# Nanobody variants against a DNA polymerase beta domain protein region

The target is a DNA polymerase beta domain protein region from Bacteroidota.

Target sequence: MTRQAFIQAVKQVIQQIDPQAEVWLFGSQARGDARPDSDWDFLMLTDMPVDRRFKYAVWDRLNDLELDAERVISTRIHNKTQWHQLAVTDLYQTVQQEGKRL

Starting nanobody, numbered sequentially along the chain: QVQLVESGGGVVQPGRSLRLSCAASGFNFRMYVPGWYRQAPGKQRELVAYISGIDAYTRYADSVKGRFTISRDNSKNTMYLQMNSLKPEDTAVYYCARWDVHIGIQRYWGQGTQVTVSS

In silico complex, binder last:
């Protein structure tokens, strides 16, 4: 599976759950300095309520993709409105500096 | 401080069994612990077995279905991988991983445990 096909597969899995979700790639795969064992870091921003059950549903679907992809997926999930309130966090600043909206 | 310690690896002949353990400390064991990964020489790390956070249903890569069994003992903060009918292609370093559901910190990896299957 090529880099681009994998990125699109992750986006499609996330947007099957919420077609309006923003999906971002960040971290070493976005910067271009990934090691062979680096995770693939994604951010999902959604207008749906983000509780424990919602997170498990998203992660379960992405883990199913991991079983086939020979790649490690790590996904952070936040509500779009609440995301603006996280501007002081390291995660928010990292995504602003290096993130790529898919 | 969070630690994941894998154990139970070794050198075995094809057809034999091993049971891997992943002991977790320094955090609430109710955190999401998805499963076991492995990395063969020259290969990327891959998910081999996983426990669903929704319904505790177990899922496996096609290469290990019917031979490996993942399980969890919450009273001991320990996850297990029972590996039966081992094959040379199962040779790899095996890692467990977990996610912090409350704060969204992704994955903590252990040091790994080596499994070598050779005649």
């Amino acid at each position: 599976m090529t880099r681009q096909a994998f990125i699109q597969a992750v986006k499609q899995v996330i947007q099957q759950i919420d077609p309006q979700a923003e999906v971002w790639l960040f971290g070493s795969q976005a910067r271009g300095d990934a090691r062979p064992d680096s995770d693939w870091d994604f951010l999902m921003l959604t207008d749906m309520p983000v509780d424990r059950r919602f997170k498990y549903a998203v992660w379960d679907r992405l883990n199913d993709l991991e079983l086939d992809a020979e790649r490690v997926i790590s996904t952070r999930i936040h509500n779009k409105t609440q995301w603006h309130q996280l501007a002081v966090t390291d995660l928010y600043q990292t995504v602003q500096q290096e993130g790529k909206r898919l | 401080q969070v630690q994941l310690v894998e154990s139970g690896g070794g050198v075995v002949q094809p057809g034999r069994s091993l049971r891997l353990s992943c002991a977790a400390s320094g955090f609430n064991f109710r955190m999401y612990v998805p499963g076991w990964y492995r990395q063969a020489p020259g290969k990327q790390r891959e998910l081999v077995a996983y426990i669903s956070g929704i319904d505790a249903y177990t899922r496996y890569a096609d290469s290990v279905k019917g031979r490996f069994t993942i399980s969890r003992d919450n009273s001991k903060n320990t996850m297990y991988l029972q590996m039966n009918s081992l094959k040379p292609e199962d040779t790899a370093v095996y890692y467990c991983a977990r996610w912090d559901v409350h704060i969204g910190i992704q994955r903590y990896w252990g040091q790994g445990t080596q499994v070598t299957v050779s005649s």

All structures and binding effects described here are computed predictions, and none has been measured in an experiment.

(1) With Gln106Phe in the binder's CDR3, the predicted interaction loses much of its strength against the parent, here the starting design. Gln106 rests against Ser74 on a target strand, whereas the phenylalanine variant cannot be placed reliably on the target. A rigid, nonpolar ring may be a poor substitute for a flexible amide beside this polar residue. The mutation is dropped.

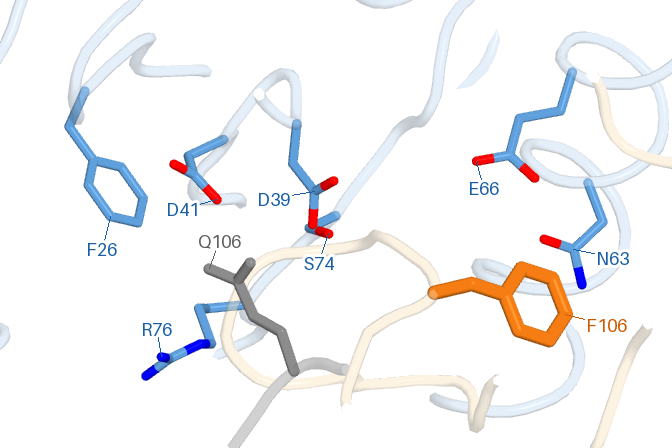
Gln106Phe laid onto the parent's pose near target Asp39, Ser74 and Arg76, with the old side chain gray, the new one orange and target residues blue. Dashes in these pictures mark polar contacts in a single prediction; some don't hold up in repeat predictions, and the text doesn't count them.

(2) Gln106Tyr, compared with the same parent, is predicted to bind far worse. The glutamine's contact with target Ser74 again gives way to an uncertain binding geometry. Adding a hydroxyl does not rescue the ring, which suggests that bulk or shape matters more than lost polarity. Gln106 stays.

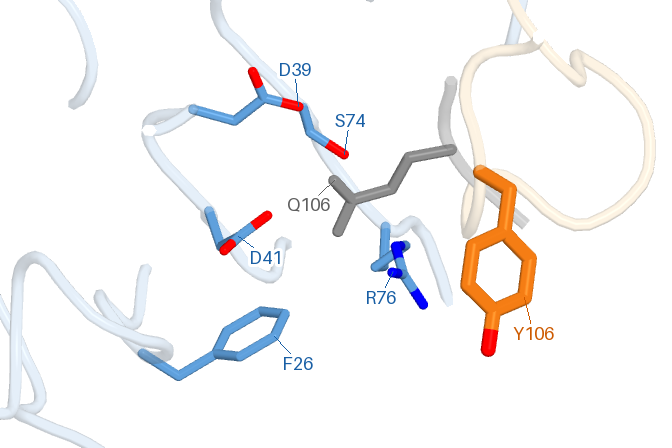
Gln106Tyr with target Phe26, Asp39, Asp41, Ser74 and Arg76.

(3) It would seem that Arg107Leu, also in CDR3, leaves predicted affinity lower than the parent's. Arg107 forms a salt bridge with target Glu66, lies against Val72, and hydrogen-bonds to Ser74 and the backbone of Ile73. Leucine offers neither charge nor side-chain hydrogen bonds, a plausible cause of the decline, although the candidate has no dependable pose to inspect. The parent is unchanged.

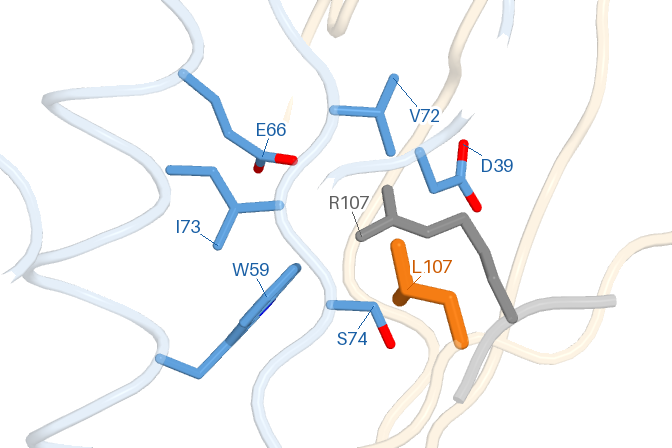
Arg107Leu with target Glu66, Val72, Ile73 and Ser74.

(4) Swapping in Gly104Gln is expected to make the nanobody a stronger binder than its parent. Gly104, in CDR3, only grazes target Arg76. Gln104 sits against target Lys55 and Ile77, hydrogen-bonds to the Ile77 backbone, and uses its own backbone to bond to Arg76. The long polar residue probably helps fasten the loop to this target strand while reaching the neighbouring helix. This candidate becomes the parent.

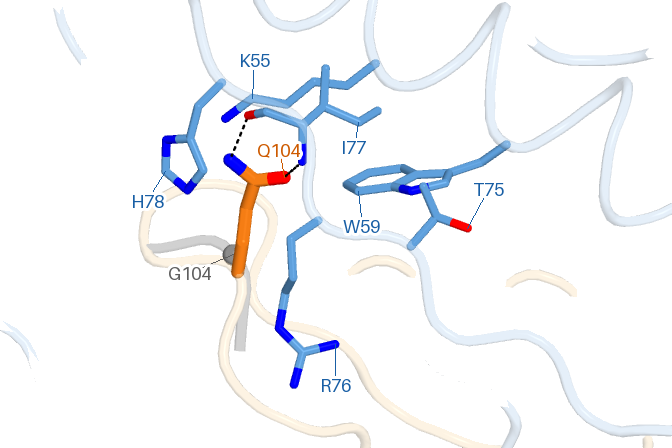
Gly104Gln with target Lys55, Arg76, Ile77 and His78.

(5) The predicted binding verdict for Tyr50Pro with Arg59Lys, both in CDR2, is much worsened. In the parent, Tyr50 contacts target Asn63 and Arg59 forms a salt bridge with Asp64 on the same helix. The double mutant finds no credible docking arrangement. Lysine keeps the charge with a shorter reach, and proline constrains the backbone, but this candidate cannot separate their effects. Neither is kept.

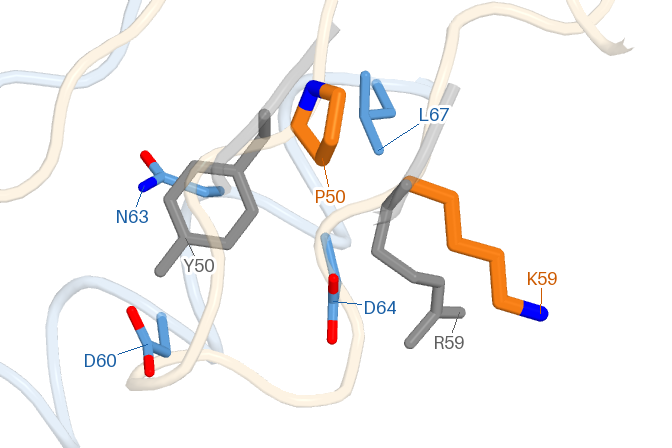
Tyr50Pro and Arg59Lys laid onto the parent's pose, with target Asp60, Asn63, Asp64 and Leu67.

(6) The modelled interaction of the Arg107Gln variant is far weaker than the parent's. The arginine pairs with target Glu66, touches Val72 and bonds to the Ile73 backbone, while the glutamine's contacts cannot be established. Because glutamine can still donate hydrogen bonds, polarity alone appears insufficient without arginine's charge or length. Arg107 is retained.

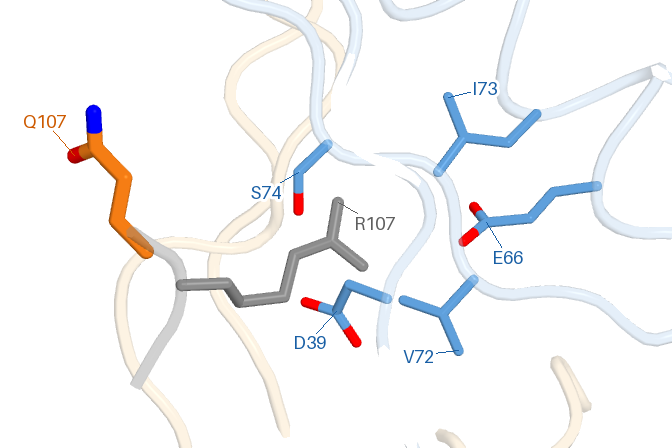
Arg107Gln overlaid on the parent's pose, with target Glu66, Val72 and Ile73.

(7) Set against the parent, the CDR3 pair Trp99Tyr and Arg107Ser is computed to bind far worse. Binder Trp99 lies against target Trp59, Ser74 and Thr75, and Arg107 engages Glu66, Val72 and Ile73. No trustworthy complex emerges once both are replaced. The earlier results at position 107 suggest that losing arginine could be enough, leaving the effect of tyrosine unknown. Both mutations are discarded.

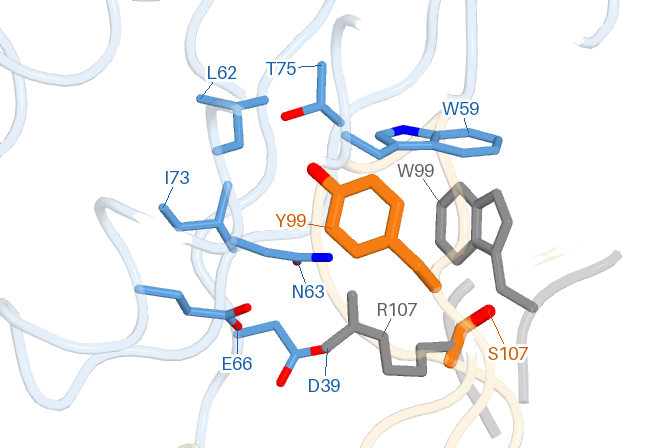
Trp99Tyr and Arg107Ser laid onto the parent's pose, with target Trp59, Glu66, Ile73 and Thr75.

(8) Arg107Val appears to leave predicted affinity far below the parent's. Short, branched and nonpolar, valine cannot reproduce the arginine's salt bridge to target Glu66 or its hydrogen bond to the Ile73 backbone, and the variant's placement is unresolved. As with leucine, a hydrophobic side chain seems inadequate despite the nearby target Val72. The parent stands.

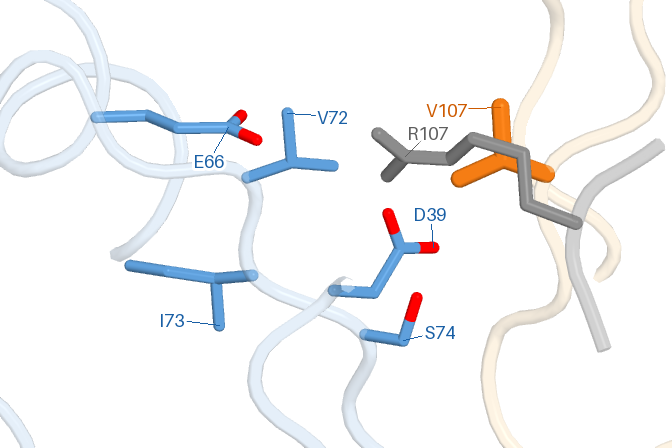
Arg107Val superimposed on the parent's pose, with target Glu66, Val72 and Ile73.

(9) Introducing Tyr50Pro alone is expected to give a much weaker binder than the parent. The tyrosine leans on target Asn63, whereas the proline variant has no well-defined position on the target. Proline removes a backbone hydrogen-bond donor and may distort the start of CDR2. This mutation, which is not kept, could account for the result of candidate 5 without any contribution from Arg59Lys.

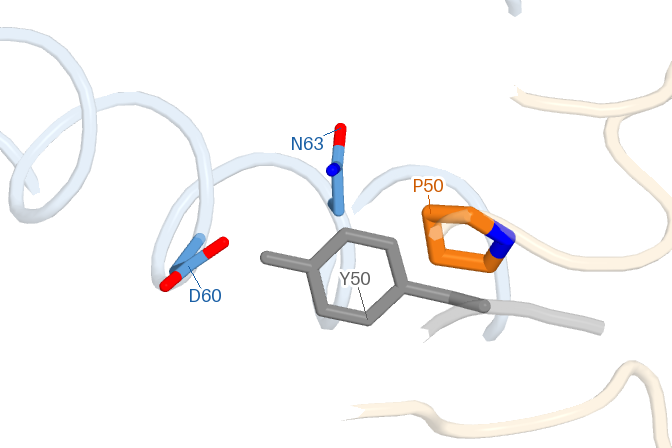
Tyr50Pro with target Asp60 and Asn63.

(10) For Arg59Asn together with Gln106Tyr, the verdict is that computed binding worsens sharply. In the parent, Arg59 pairs with target Asp64 and Gln106 now only brushes Arg76. The candidate's contacts cannot be assigned with confidence. Neutral asparagine cannot keep the salt bridge, but Gln106Tyr is already damaging alone in the starting design, so the loss cannot be attributed to position 59. Neither mutation goes forward.

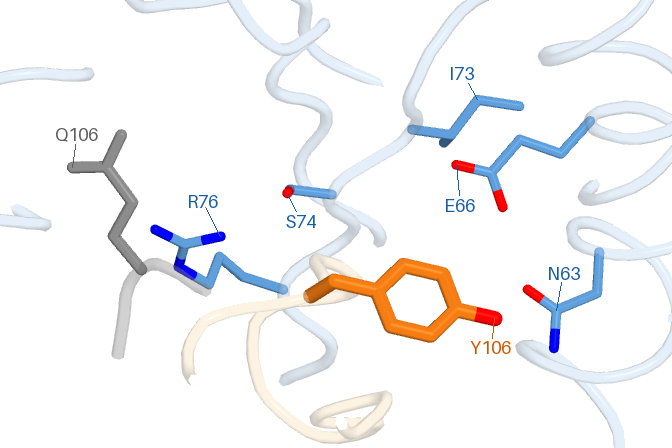
Gln106Tyr laid onto the parent's pose, with target Ile73, Ser74 and Arg76.

(11) Gln106Phe, now made alongside the inherited Gln104, greatly weakens the predicted interaction relative to the parent. Gln106 has only marginal contact with target Arg76, yet the variant again lacks a reliable pose. So slight a contact does not explain the loss, and the ring may instead crowd the interface or alter the shape of CDR3. Glutamine is retained.

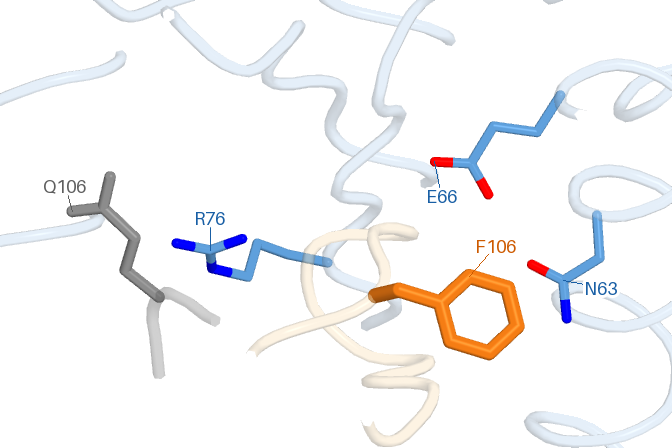
Gln106Phe overlaid on the parent's pose, with target Asn63, Glu66 and Arg76.

(12) Compared with the parent, Ile105Asp in CDR3 is predicted to bind better. Ile105 scarcely reaches target Arg76. Asp105 nestles against target Lys55, Trp59 and Arg76, forming a salt bridge with Lys55 and a hydrogen bond to the Ile77 backbone. Elsewhere, binder Ile54 gains contact with target Arg53, and binder Gln104 with target Thr89. A small acid plausibly suits this basic patch, although a resettling of the loop may also contribute. The new parent carries Gln104 and Asp105.

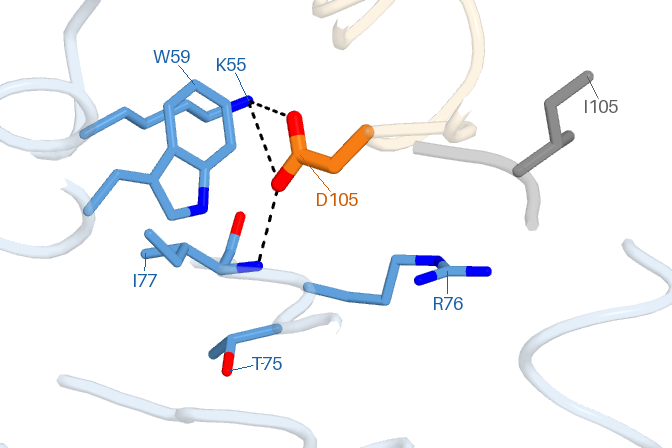
Ile105Asp, with the old binder laid onto the new pose beside target Lys55, Trp59, Arg76 and Ile77.

(13) It would seem that Tyr57Arg in CDR2 and Trp99Phe in CDR3 together raise predicted affinity above the parent's. Tyr57 skims target Asp60 and Asp64, and Arg57 only skims Asp64. Trp99 contacts target Trp59 in this parent, while Phe99 contacts both Trp59 and Ser74. Binder Gln104 loses its contact with target Thr89. The smaller ring may fit better between helix and strand, and arginine may complement the acidic helix face, but neither effect is isolated. Both mutations are carried forward.

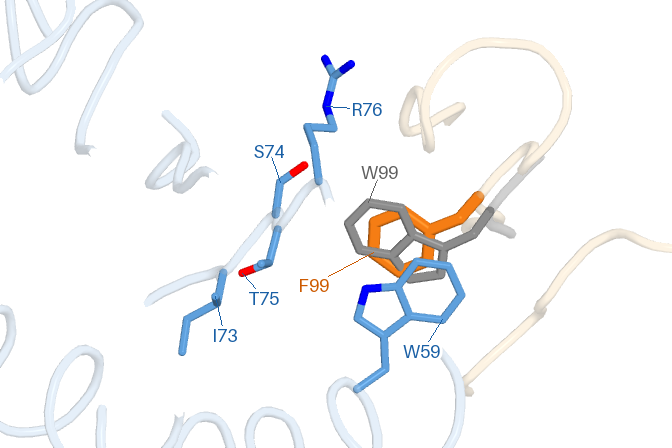
Trp99Phe with target Trp59, Ile73, Ser74 and Thr75.

(14) Swapping in Tyr50Thr is expected to leave the nanobody about as good a binder as its parent. Tyr50 lies against target Asn63 and Leu67 and hydrogen-bonds to Asp64. Thr50 keeps that packing and bonds to Asn63 instead. Binder Tyr32 also gains a hydrogen bond to the target Asp60 backbone, and Arg107 a salt bridge with target Asp39. The ring thus seems dispensable, which supports a backbone explanation for the proline result. The parent keeps Tyr50.

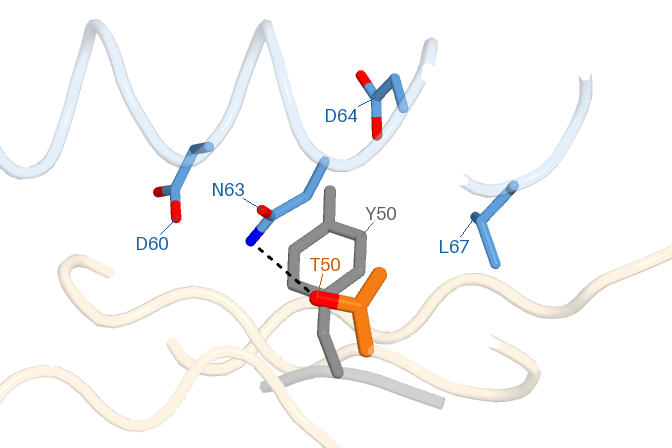
Tyr50Thr with target Asp60, Asn63, Asp64 and Leu67.

(15) With Asp105Leu, predicted binding holds about steady against the parent. Leu105 only grazes target Arg76, giving up the aspartate's close packing, its salt bridge with Lys55 and its bond to the Ile77 backbone. Binder Gln104 loses contact with target His78 and Leu91, and binder Asp62 approaches the like-charged target Asp68. In possible compensation, binder Val101 gains a backbone hydrogen bond to target Lys55 and contact with Tyr56. The salt bridge therefore appears optional, and the gain in candidate 12 may partly reflect removal of isoleucine, whose branching next to the backbone can restrict a loop. Asp105 stays.

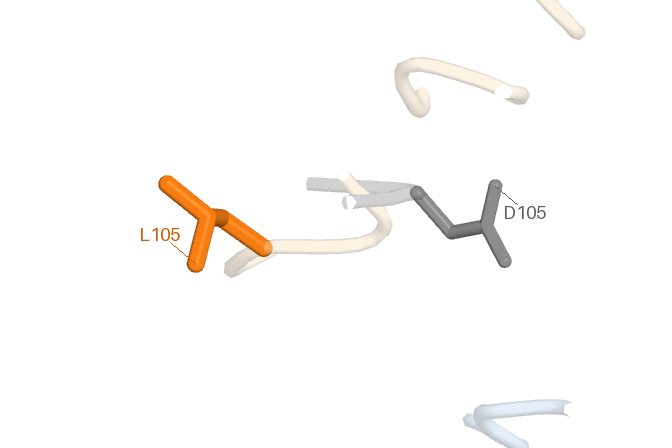
Asp105Leu, with the old binder laid onto the new pose and no target residue close enough to be drawn.

(16) With Tyr32Ser in CDR1, the modelled interaction loses strength against the parent. Tyr32 rests on target Tyr56 and Trp59 and hydrogen-bonds to Asp60 and Asn63, whereas Ser32 hardly reaches Tyr56. Binder Gln104 also loses its contacts with target Arg76, His78 and Leu91, and binder Asp62 nears target Asp68. New contacts from binder Val33 to target Tyr56, and from the binder's Gly53 backbone to target Asp60, do not make up the difference. Serine keeps a hydroxyl but probably lacks the reach and surface this helix requires. Tyr32 is retained.

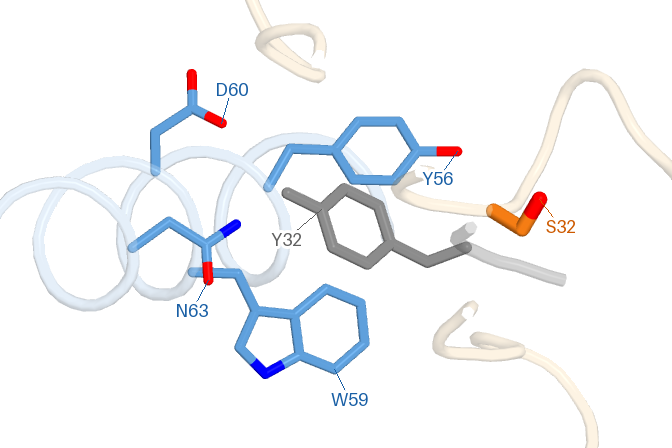
Tyr32Ser with target Tyr56, Trp59, Asp60 and Asn63.

(17) Relative to the parent, Arg59Tyr is computed to bind far worse. A neutral ring replaces the arginine that pairs with target Asp64, and no convincing bound arrangement remains. This single mutation shows that binder position 59 matters in its own right, probably through its charge, although poor accommodation of the ring could contribute. The mutation is dropped.

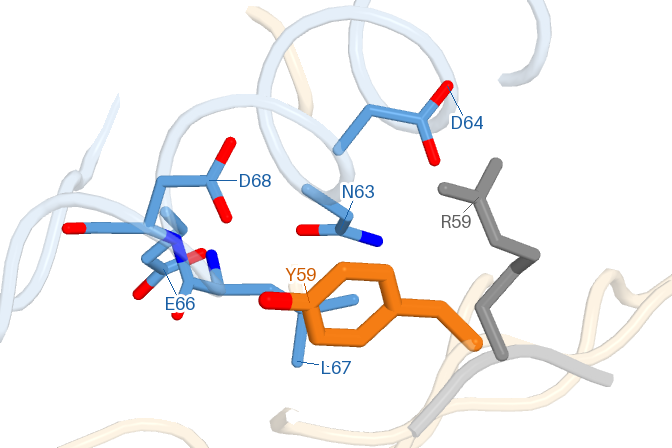
Arg59Tyr laid onto the parent's pose, with target Asn63, Asp64, Leu67 and Asp68.

(18) Ser52Tyr in CDR2 appears to leave predicted affinity much lower than the parent's. Ser52 hydrogen-bonds to target Asp60, while the tyrosine variant cannot be positioned with any certainty. Serine holds its hydroxyl close to the backbone, so a much longer side chain probably overshoots the aspartate and crowds the helix. Ser52 stays.

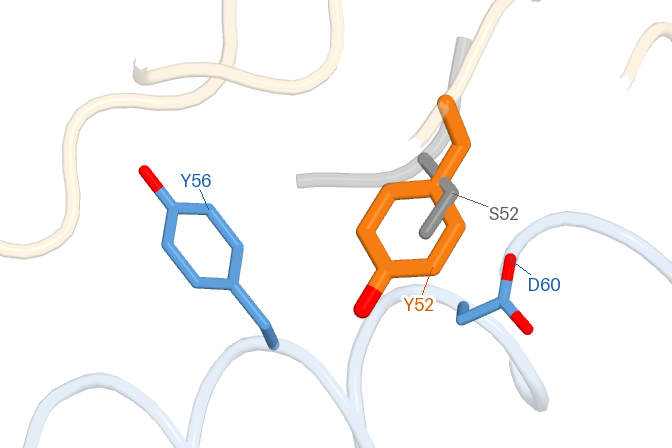
Ser52Tyr with target Tyr56 and Asp60.

(19) Substituting Arg107Ala is expected to yield a far weaker binder than the parent. Here Arg107 shows only its hydrogen bond to the backbone of target Ile73, yet trimming it to a methyl group leaves the complex ill-defined. That bond alone may not explain so large a loss. Arginine could also support the loop or provide longer-range attraction to target Glu66 and Asp39. The parent is unchanged.

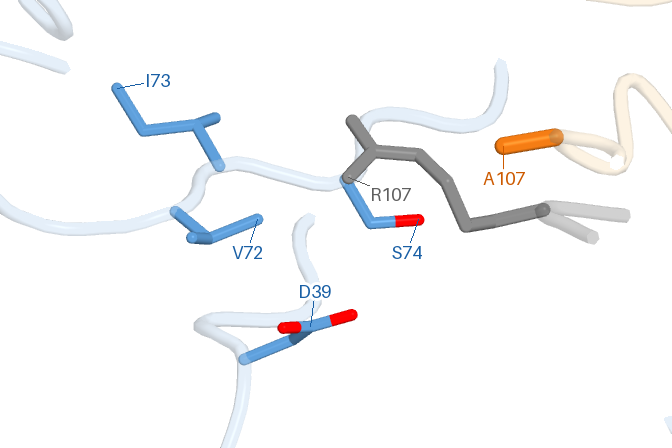
Arg107Ala with target Asp39, Val72, Ile73 and Ser74.

The best design in the series is candidate 13, which carries Tyr57Arg, Trp99Phe, Gly104Gln and Ile105Asp. It is predicted to bind far better than the starting design, and its interface is modelled with moderate confidence.

Final sequence: QVQLVESGGGVVQPGRSLRLSCAASGFNFRMYVPGWYRQAPGKQRELVAYISGIDARTRYADSVKGRFTISRDNSKNTMYLQMNSLKPEDTAVYYCARFDVHIQDQRYWGQGTQVTVSS

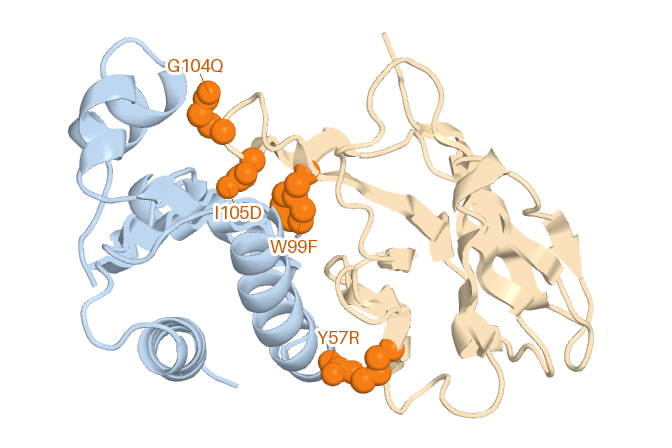
The whole final complex, with the target pale blue, the binder pale orange and the side chains that differ from the start as orange spheres.

Along the target helix spanning Tyr56 to Leu67, the predictions favor a binder that combines aromatic packing with polar partners for the acidic residues. This means tyrosine at binder position 32 against target Tyr56 and Trp59, a small hydrogen-bonding residue at 52 for target Asp60, and arginine at 59 for target Asp64. Position 50 accepts tyrosine or threonine. Binder Phe99, against target Trp59, and the peripheral Arg57 are favored as a pair. The binder's framework residues Tyr37, Leu47 and Trp109 cover the target surface around Glu66, Leu67 and Val72, although no candidate tests them.

Along the target strand from Val72 to His78, the predictions favor arginine at binder position 107 over every replacement tried, and glutamine over glycine at 104. At 105, aspartate is preferred to isoleucine, though leucine does about as well as aspartate. The changes to avoid are loss of Arg107, aromatic rings in place of Gln106, tyrosine at 52 or 59, proline at 50, and shortening Tyr32 to serine.